Sequence variants of a minibinder directed at a peptidylprolyl isomerase

Target, peptidylprolyl isomerase (possibly a single domain): MSCGVALAVSLLLSDPNVALAAAQPPPPAAAPISVASEPLFADIVARSGALKIVVQGWIDAGLMNQADFAAGPVFTGFKAQAAELAASDLQGHLILKERGTDGDLKCILRGISEDMPKKVAAIEAAATPAERRVAMDELAYLLNDNVEVITAPPQPEV

Starting binder, 71 residues: LEELKRRLERMQEHVSPYMVSWRYKQALAILARLRRRLEEGEEEEEEEIRELIEEAEAFIDFLREEMKKEQ

Predicted structure:
């Protein structure tokens, strides 16, 4: 059966995808220290994003108007999860410090790890709904920063 | 355009000391996008884009001064 010869000739002559792939422009330059695919940093991103959604949900539901919100089990459970996340941020800082990576990320992760329990405590300490709303908004933004500093580093030279 | 405006406004509300250099890089990226958008069209958005460019430039100057204090 010689049909393979005709098919092989067709395949050789009509294999433009290999040539087009070779002519494709190079991929856009990425930051040299992207860690977003590493298990620790991917876990930080996933957990921080989930907690941000939770806090935004509190704001949307008007829970800052409940004076005893921080005494309830929803907030108490969230506080434990935020503490675990802060510990993961500190671990990320230490890993990047050991690698000797020069850049903002290792200092940012340390700052977030120290700031997260303070933002959580500000919700507990709020005396008015307005103060509680501000504390919730500050925490949601911090949780978003935690995601963005890992996943979307800005390009300084472009 | 509304997304860029929203991002710029929110950044100005949240400037923790350890984020100042990050905000500086973010603001530069937004300024570059605003300048590109201004060059592409002289349409009904031009005046608003120029106002946002001025706002971004002022914020960048503020961040630059904050970075000097960190020294």
């Amino acid at each position: 059966m010689s049909c393979g010869v005709a098919l092989a000739v067709s395949l050789l002559l009509s294999d433009p995808n290999v040539a087009l792939a070779a002519a494709q422009p190079p991929p856009p330059a990425a930051a040299p220290i992207s860690v977003a695919s590493e298990p620790l940093f991917a876990d930080i991103v996933a957990r921080s994003g989930a907690l941000k959604i939770v806090v935004q949900g509190w704001i949307d539901a008007g829970l800052m108007n409940q004076a005893d919100f921080a005494a309830g089990p929803v907030f108490t459970g969230f506080k434990a999860q935020a503490a675990e996340l802060a510990a993961s941020d500190l671990q990320g800082h230490l890993i990047l410090k050991e690698r000797g990576t020069d850049g903002d990320l290792k200092c940012i992760l340390r700052g977030i790890s120290e700031d997260m329990p303070k933002k959580v405590a500000a919700i507990e300490a709020a005396a008015t709904p307005a103060e509680r709303r501000v504390a919730m908004d500050e925490l949601a933004y911090l949780l978003n920063d935690n995601v963005e500093v890992i996943t979307a580093p800005p390009q300084p030279e472009v | 355009l509304e997304e860029l405006k929203r991002r710029l406004e929110r950044m100005q509300e949240h400037v923790s000391p350890y984020m100042v250099s990050w905000r500086y890089k973010q603001a530069l990226a937004i300024l570059a996008r605003l300048r590109r958008r201004l060059e592409e069209g002289e349409e009904e958005e031009e005046e608003e884009i120029r106002e946002l460019i001025e706002e971004a430039e002022a914020f960048i100057d503020f961040l630059r001064e904050e970075m000097k204090k960190e020294q």

The site comprises helical target surfaces around D104–D115 and D137–V149, and the adjoining proline-rich loop. Binder helix 2 places Y18, M19 and W22 against a largely nonpolar patch that includes target I108, I112 and V149, while binder S21, K25 and R23 engage flanking aspartates. Binder R10 in helix 1 and H14 in the following loop lie against target Y141.

All structures and outcomes are computed predictions, and no binding was measured. Each variant is compared with the parent sequence, the best design up to that point.

The R10V/Y18F variant is predicted to be far less able to bind the target. In the parent, binder R10 forms a salt bridge with target D137, and binder Y18 hydrogen-bonds to target D115. Neither replacement can make these bonds, but the variant has no reliable placement on the target, and the two effects cannot be separated. The parent sequence is retained.

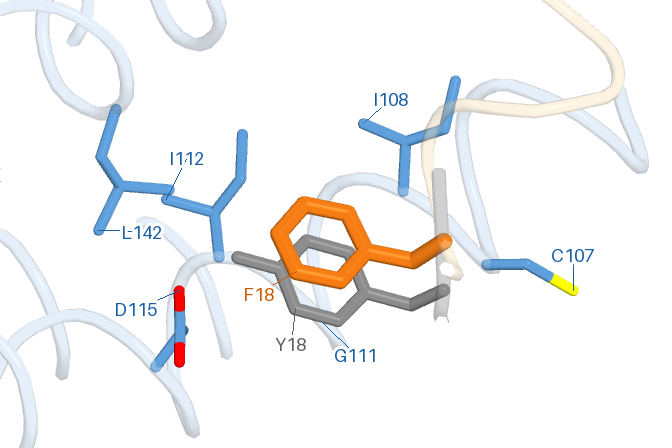
Y18F beside target I108, G111, I112 and D115, with the old side chain gray, the new one orange and target residues blue. These views use one predicted model apiece and draw its polar contacts as dashes; only those that persist from model to model count as bonds in the text.

The computed outcome of H14M/M19N/W22F is a greatly destabilized complex. Binder H14, M19 and W22 originally cover target Y141, I108, V149 and the loop, and no dependable binding geometry remains. Placing a short, polar asparagine over the nonpolar patch is one plausible cause. The mutations are discarded.

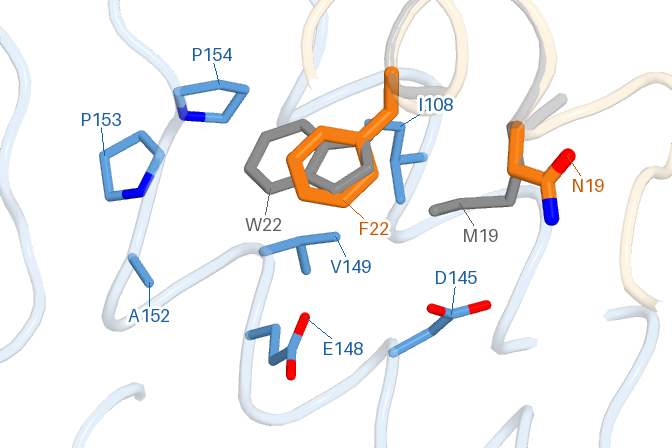
W22F and M19N, overlaid on the earlier pose, with target I108, D145, V149 and P154.

With W22F and E70Q, the binder is expected to bind more tightly. Binder F22 keeps the tryptophan's contacts with target I108, E148, V149, P153 and P154, giving up only A152, so a smaller ring appears sufficient. Binder H14 gains a hydrogen bond to target E138 and binder R23 a salt bridge to target E148, while binder R10 leaves target D137 and both arginines leave target Y141. Position 70, in helix 3, makes no persistent contact, although its contribution is not isolated. This variant becomes the parent sequence.

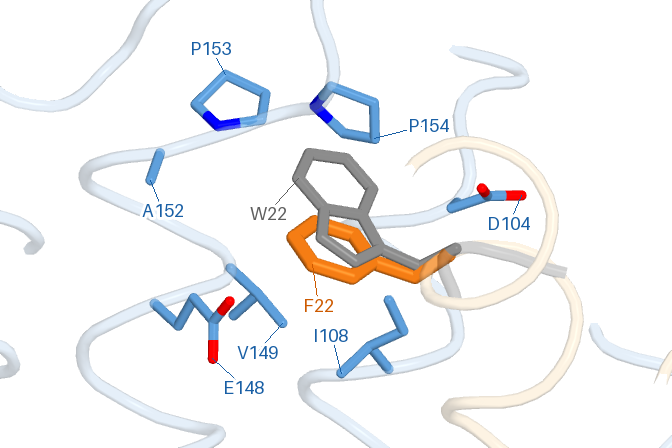
W22F, with the old binder overlaid on the new pose, near target I108, V149, P153 and P154.

The R10M/S21H/F62Y substitutions reduce predicted affinity. Binder H21 preserves the serine's hydrogen bond to target D104, binder M10 only grazes target Y141, and position 62 in helix 3 stays off the interface. The binder shifts and its H14 no longer rests against target E138, possibly to accommodate the bulkier residue 21. The parent is unchanged.

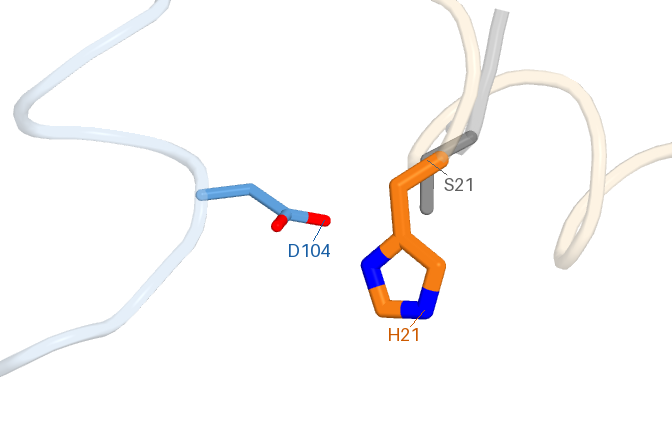
S21H beside target D104.

Once M19R and L28D are made, the binder is modelled to grip the target far more loosely than the parent does. No well-defined complex emerges. Binder M19 lies against target I108, D145 and V149, and burying a charge there is probably costly despite the nearby aspartate. Binder L28 has no stable contact, but aspartate could weaken helix 2. Neither mutation is kept.

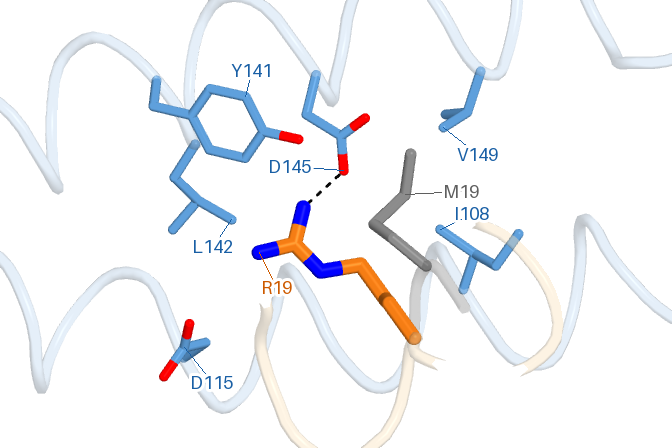
M19R with target I108, D145 and V149.

Swapping in Y18E and Y24K is predicted to give a much weaker binder. Its position on the target becomes uncertain. Glutamate removes the ring covering target G111 and I112 and would bring a negative charge toward target D115, a likely source of repulsion. Binder Y24 has no lasting contact to lose. The parent stands.

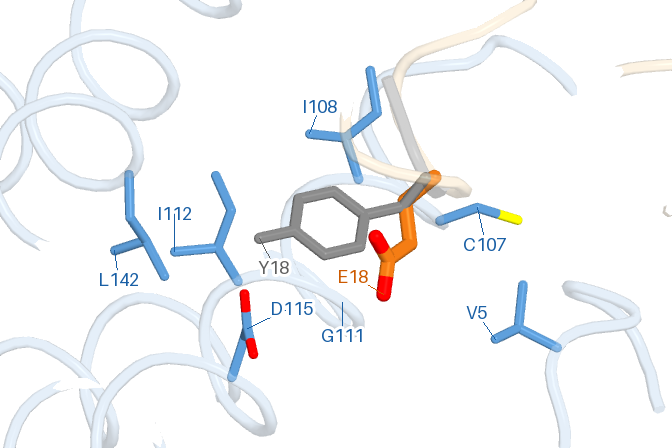
Y18E, overlaid on the earlier pose, near target G111, I112 and D115.

The E13I/M19N/S21H variant is expected to be much less able to bind. In the parent, binder E13 hydrogen-bonds to target Y141, which an isoleucine side chain cannot do. The variant lacks a credible docked arrangement, as did the earlier one containing M19N, suggesting that methionine's nonpolar contacts matter. It is not carried forward.

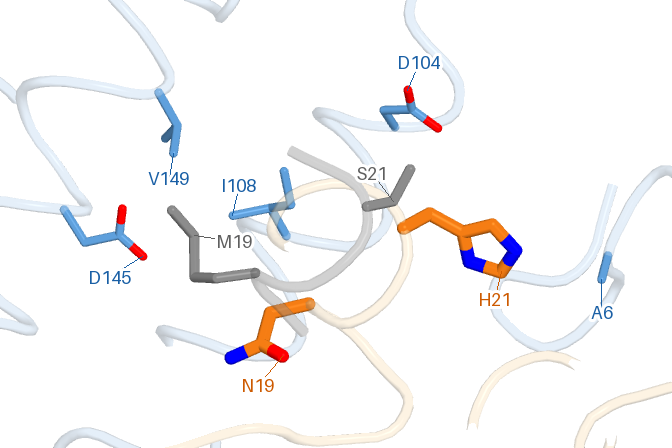
M19N and S21H with target D104, I108, D145 and V149.

For M19Q/R23A/Y24M, the modelled outcome is strong destabilization of the complex. Alanine removes the salt bridges from binder R23 to target D145 and E148, while glutamine at position 19 approximates methionine's length but is polar. Either could explain why no reliable complex forms, whereas binder Y24 lies outside the parent interface. All are discarded.

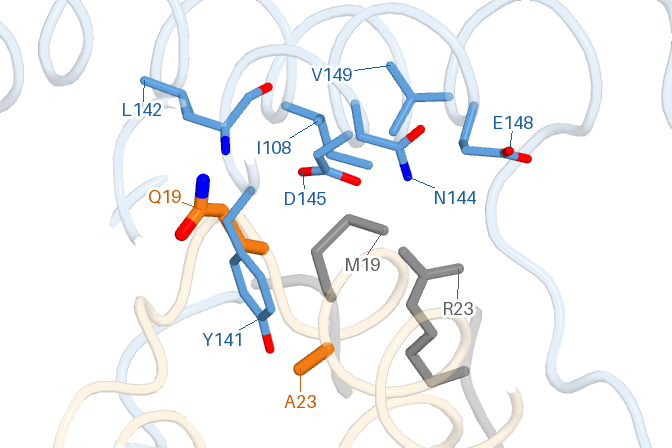
M19Q and R23A near target I108, D145, E148 and V149.

With L28F and A32M, the binder is expected to bind less tightly. Along helix 2, position 28 still has no persistent partner, and M32 touches target E157 as alanine did. The distant hydrogen bond from binder H14 to target E138 is lost, but the local contacts do not explain the decline. The parent is retained.

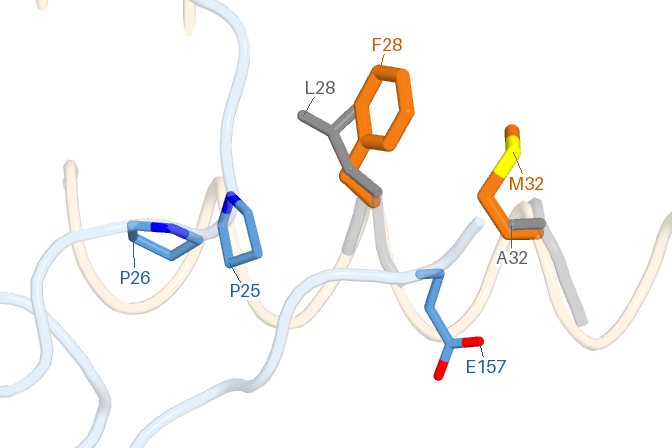
L28F and A32M with target P25, P26 and E157.

The K25V/K68F substitutions lower computed affinity. Binder V25 keeps contact with target P154 and reaches target P26, but forfeits lysine's salt bridge to target D104. Binder F68, in helix 3, merely brushes target L11. The binder repositions, gaining backbone hydrogen bonds with target Y141 but losing the bond to target E138 and a contact with target E157. The missing charge pair may outweigh the gains, and neither mutation is adopted.

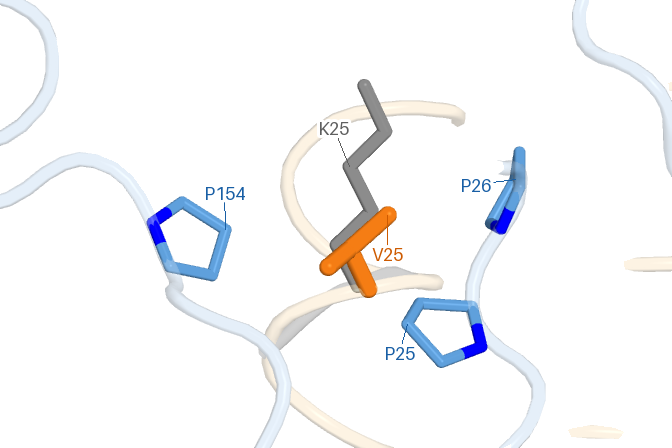
K25V, with the old binder overlaid on the new pose, near target P25, P26 and P154.

Once R10H and R64G are made, the predicted grip is about as tight as the parent's. Histidine removes a positive charge near target K52, lies against target Y141 with a backbone hydrogen bond, and also bonds to target N144. Binder H14 and R23 gain bonds to target Y141, but the bond to target E138 disappears, perhaps offsetting these additions. Position 64 in helix 3 remains off the interface. The parent stays in place.

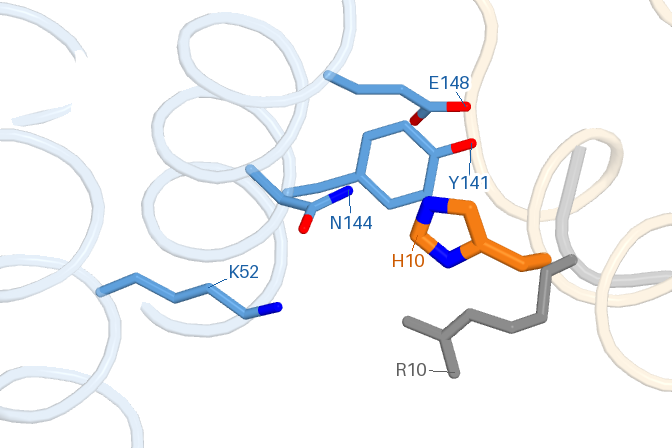
R10H with target K52, Y141, N144 and E148.

Swapping in Y18T, Y24M and A29N is expected to leave a weaker binder. Binder T18 still hydrogen-bonds to target D115 and touches target I108 and G111, but no longer reaches I112, suggesting that the bond cannot substitute for a ring. Binder N29 trades contact with target E157 for a bond to the target Q155 backbone, binder M24 has no steady partner, and the pose moves. The variant is set aside.

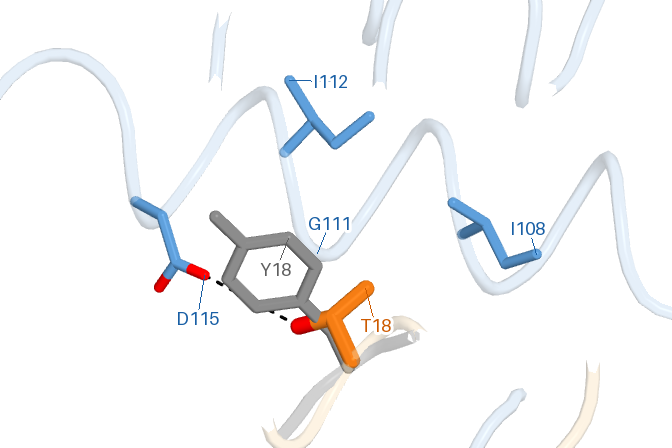
Y18T, with the old binder overlaid on the new pose, near target I108, G111, I112 and D115.

The H14W/A29N/Q71Y variant is computed to be far less able to bind. Binder W14 still lies against target E138 and Y141, but lacks histidine's hydrogen bond to E138, and the binder shifts. Binder N29 again bonds to the target Q155 backbone, and terminal Y71 meets target L7. New bonds to target Y141 do not compensate, possibly because tryptophan fits the loop position poorly. The parent is kept.

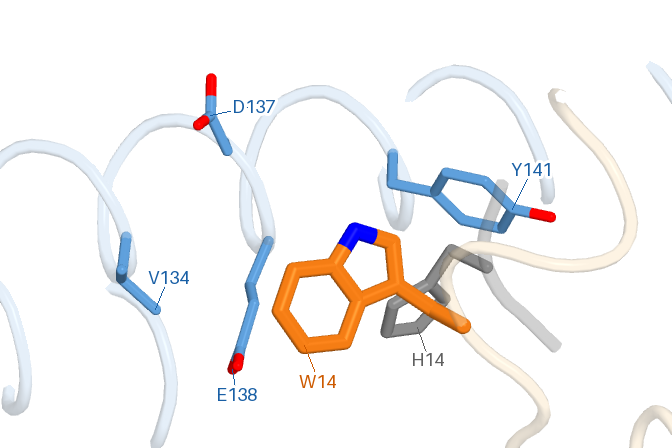
H14W beside target V134, D137, E138 and Y141.

The predicted outcome of Y18F/L28S is a complex of about the same stability. Binder F18 loses the hydrogen bond to target D115 but keeps the ring's contacts and adds target I108 and L142. Binder S28 has no regular contact, and the bond from binder H14 to target E138 is lost. The ring thus seems more important than its hydroxyl, and the earlier R10V/Y18F result may reflect R10V or the different background. The parent is not replaced.

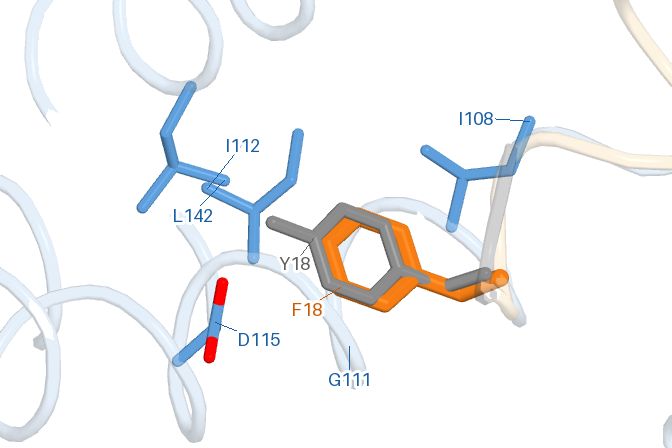
Y18F, with the old binder overlaid on the new pose, near target I108, I112, D115 and L142.

With I30L and F62Y, the binder is expected to bind more tightly. Neither position 30 in helix 2 nor position 62 in helix 3 consistently touches the target, before or after, and binder Q26 loses contact with target P154. The interface therefore does not explain the gain, although altered packing within the binder might. This variant becomes the parent sequence.

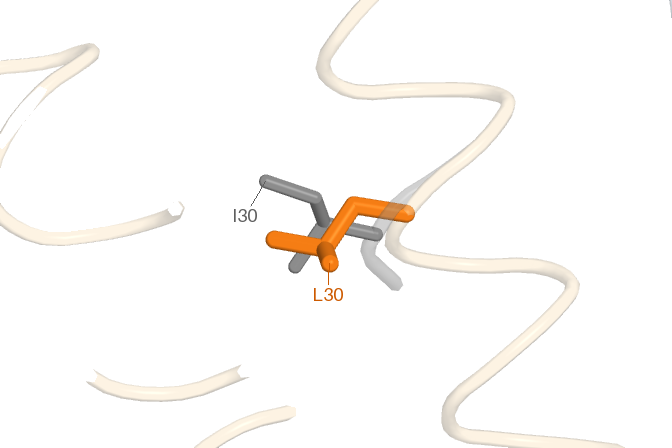
I30L, with no target residue close enough to be drawn.

The R10M/E13K/A29V substitutions enhance predicted affinity. Binder V29 sits against target P154 and P156, where alanine only skimmed the loop, and binder M10 meets target Y141, whereas the parent's arginine had no stable partner. Both plausibly suit these nonpolar rings. At binder position 13, lysine leaves target Y141 and lightly touches target E138. The pose adjusts, with binder R7 replacing R23 as the salt-bridge partner of target E148. No single mutation can be credited, and all enter the parent sequence.

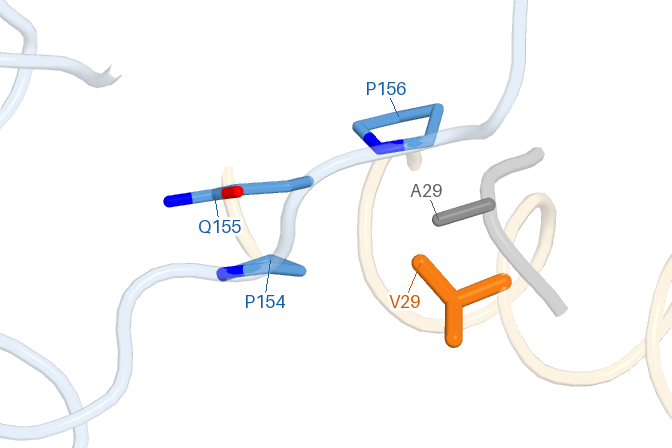
A29V with target P154, Q155 and P156.

Once H14M, R23N and R36K are made, the modelled grip is far looser than the parent's. Binder M14 still touches target E138 and Y141 but loses the hydrogen bond, binder N23 loses the salt bridge to target D145, and binder K36 does not preserve arginine's bridge to target E157. The binder shifts, shedding contacts with target P153 and P156. The combined polar losses probably contribute, and the mutations are discarded.

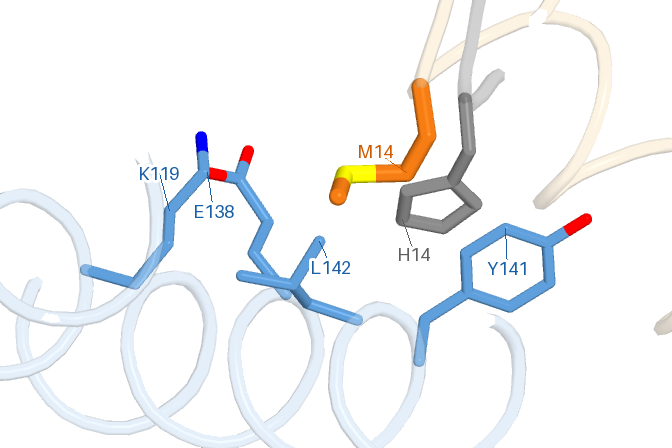
H14M beside target K119, E138, Y141 and L142.

The best design carries R10M, E13K, W22F, A29V, I30L, F62Y and E70Q, and is predicted to bind far better than the starting binder.

Final sequence: LEELKRRLEMMQKHVSPYMVSFRYKQALVLLARLRRRLEEGEEEEEEEIRELIEEAEAFIDYLREEMKKQQ

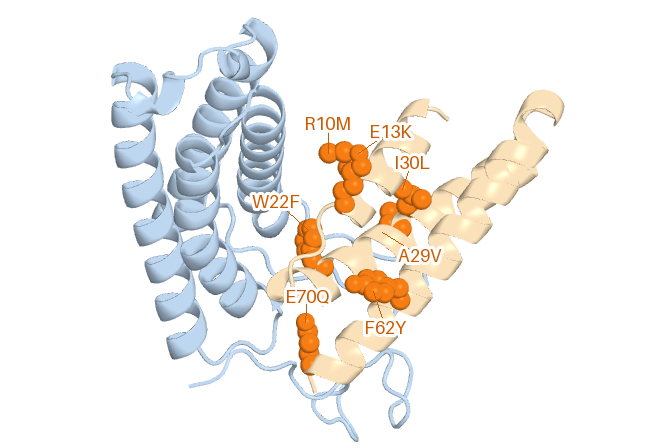
The final complex, with the target pale blue, the binder pale orange and side chains that differ from the start as orange spheres.

The predictions favor a nonpolar face on binder helix 2, with an aromatic ring at position 18 over target G111 and I112, methionine at 19 against target I108 and V149, and phenylalanine at 22 extending to target P153 and P154. Valine at 29 against the target's proline-rich loop and methionine at 10 against target Y141 accompany further improvement, although M10 also appears in a less favorable combination. Off the interface, binder L30 and Y62 are favored together.

Around this face, the predictions favor partners for the target's acidic residues: binder H14 for target E138, a small hydrogen-bonding S21 and a positive K25 for target D104, and arginines at 23, 7 and 36 for target D145, E148 and E157, respectively. They disfavor polar or charged residues at binder position 19, a small or acidic residue at 18, and removal of the polar interactions at 14, 23 and 25. Because every variant combines mutations, these preferences remain inferences, and added hydrogen bonds alone do not reliably improve predicted binding.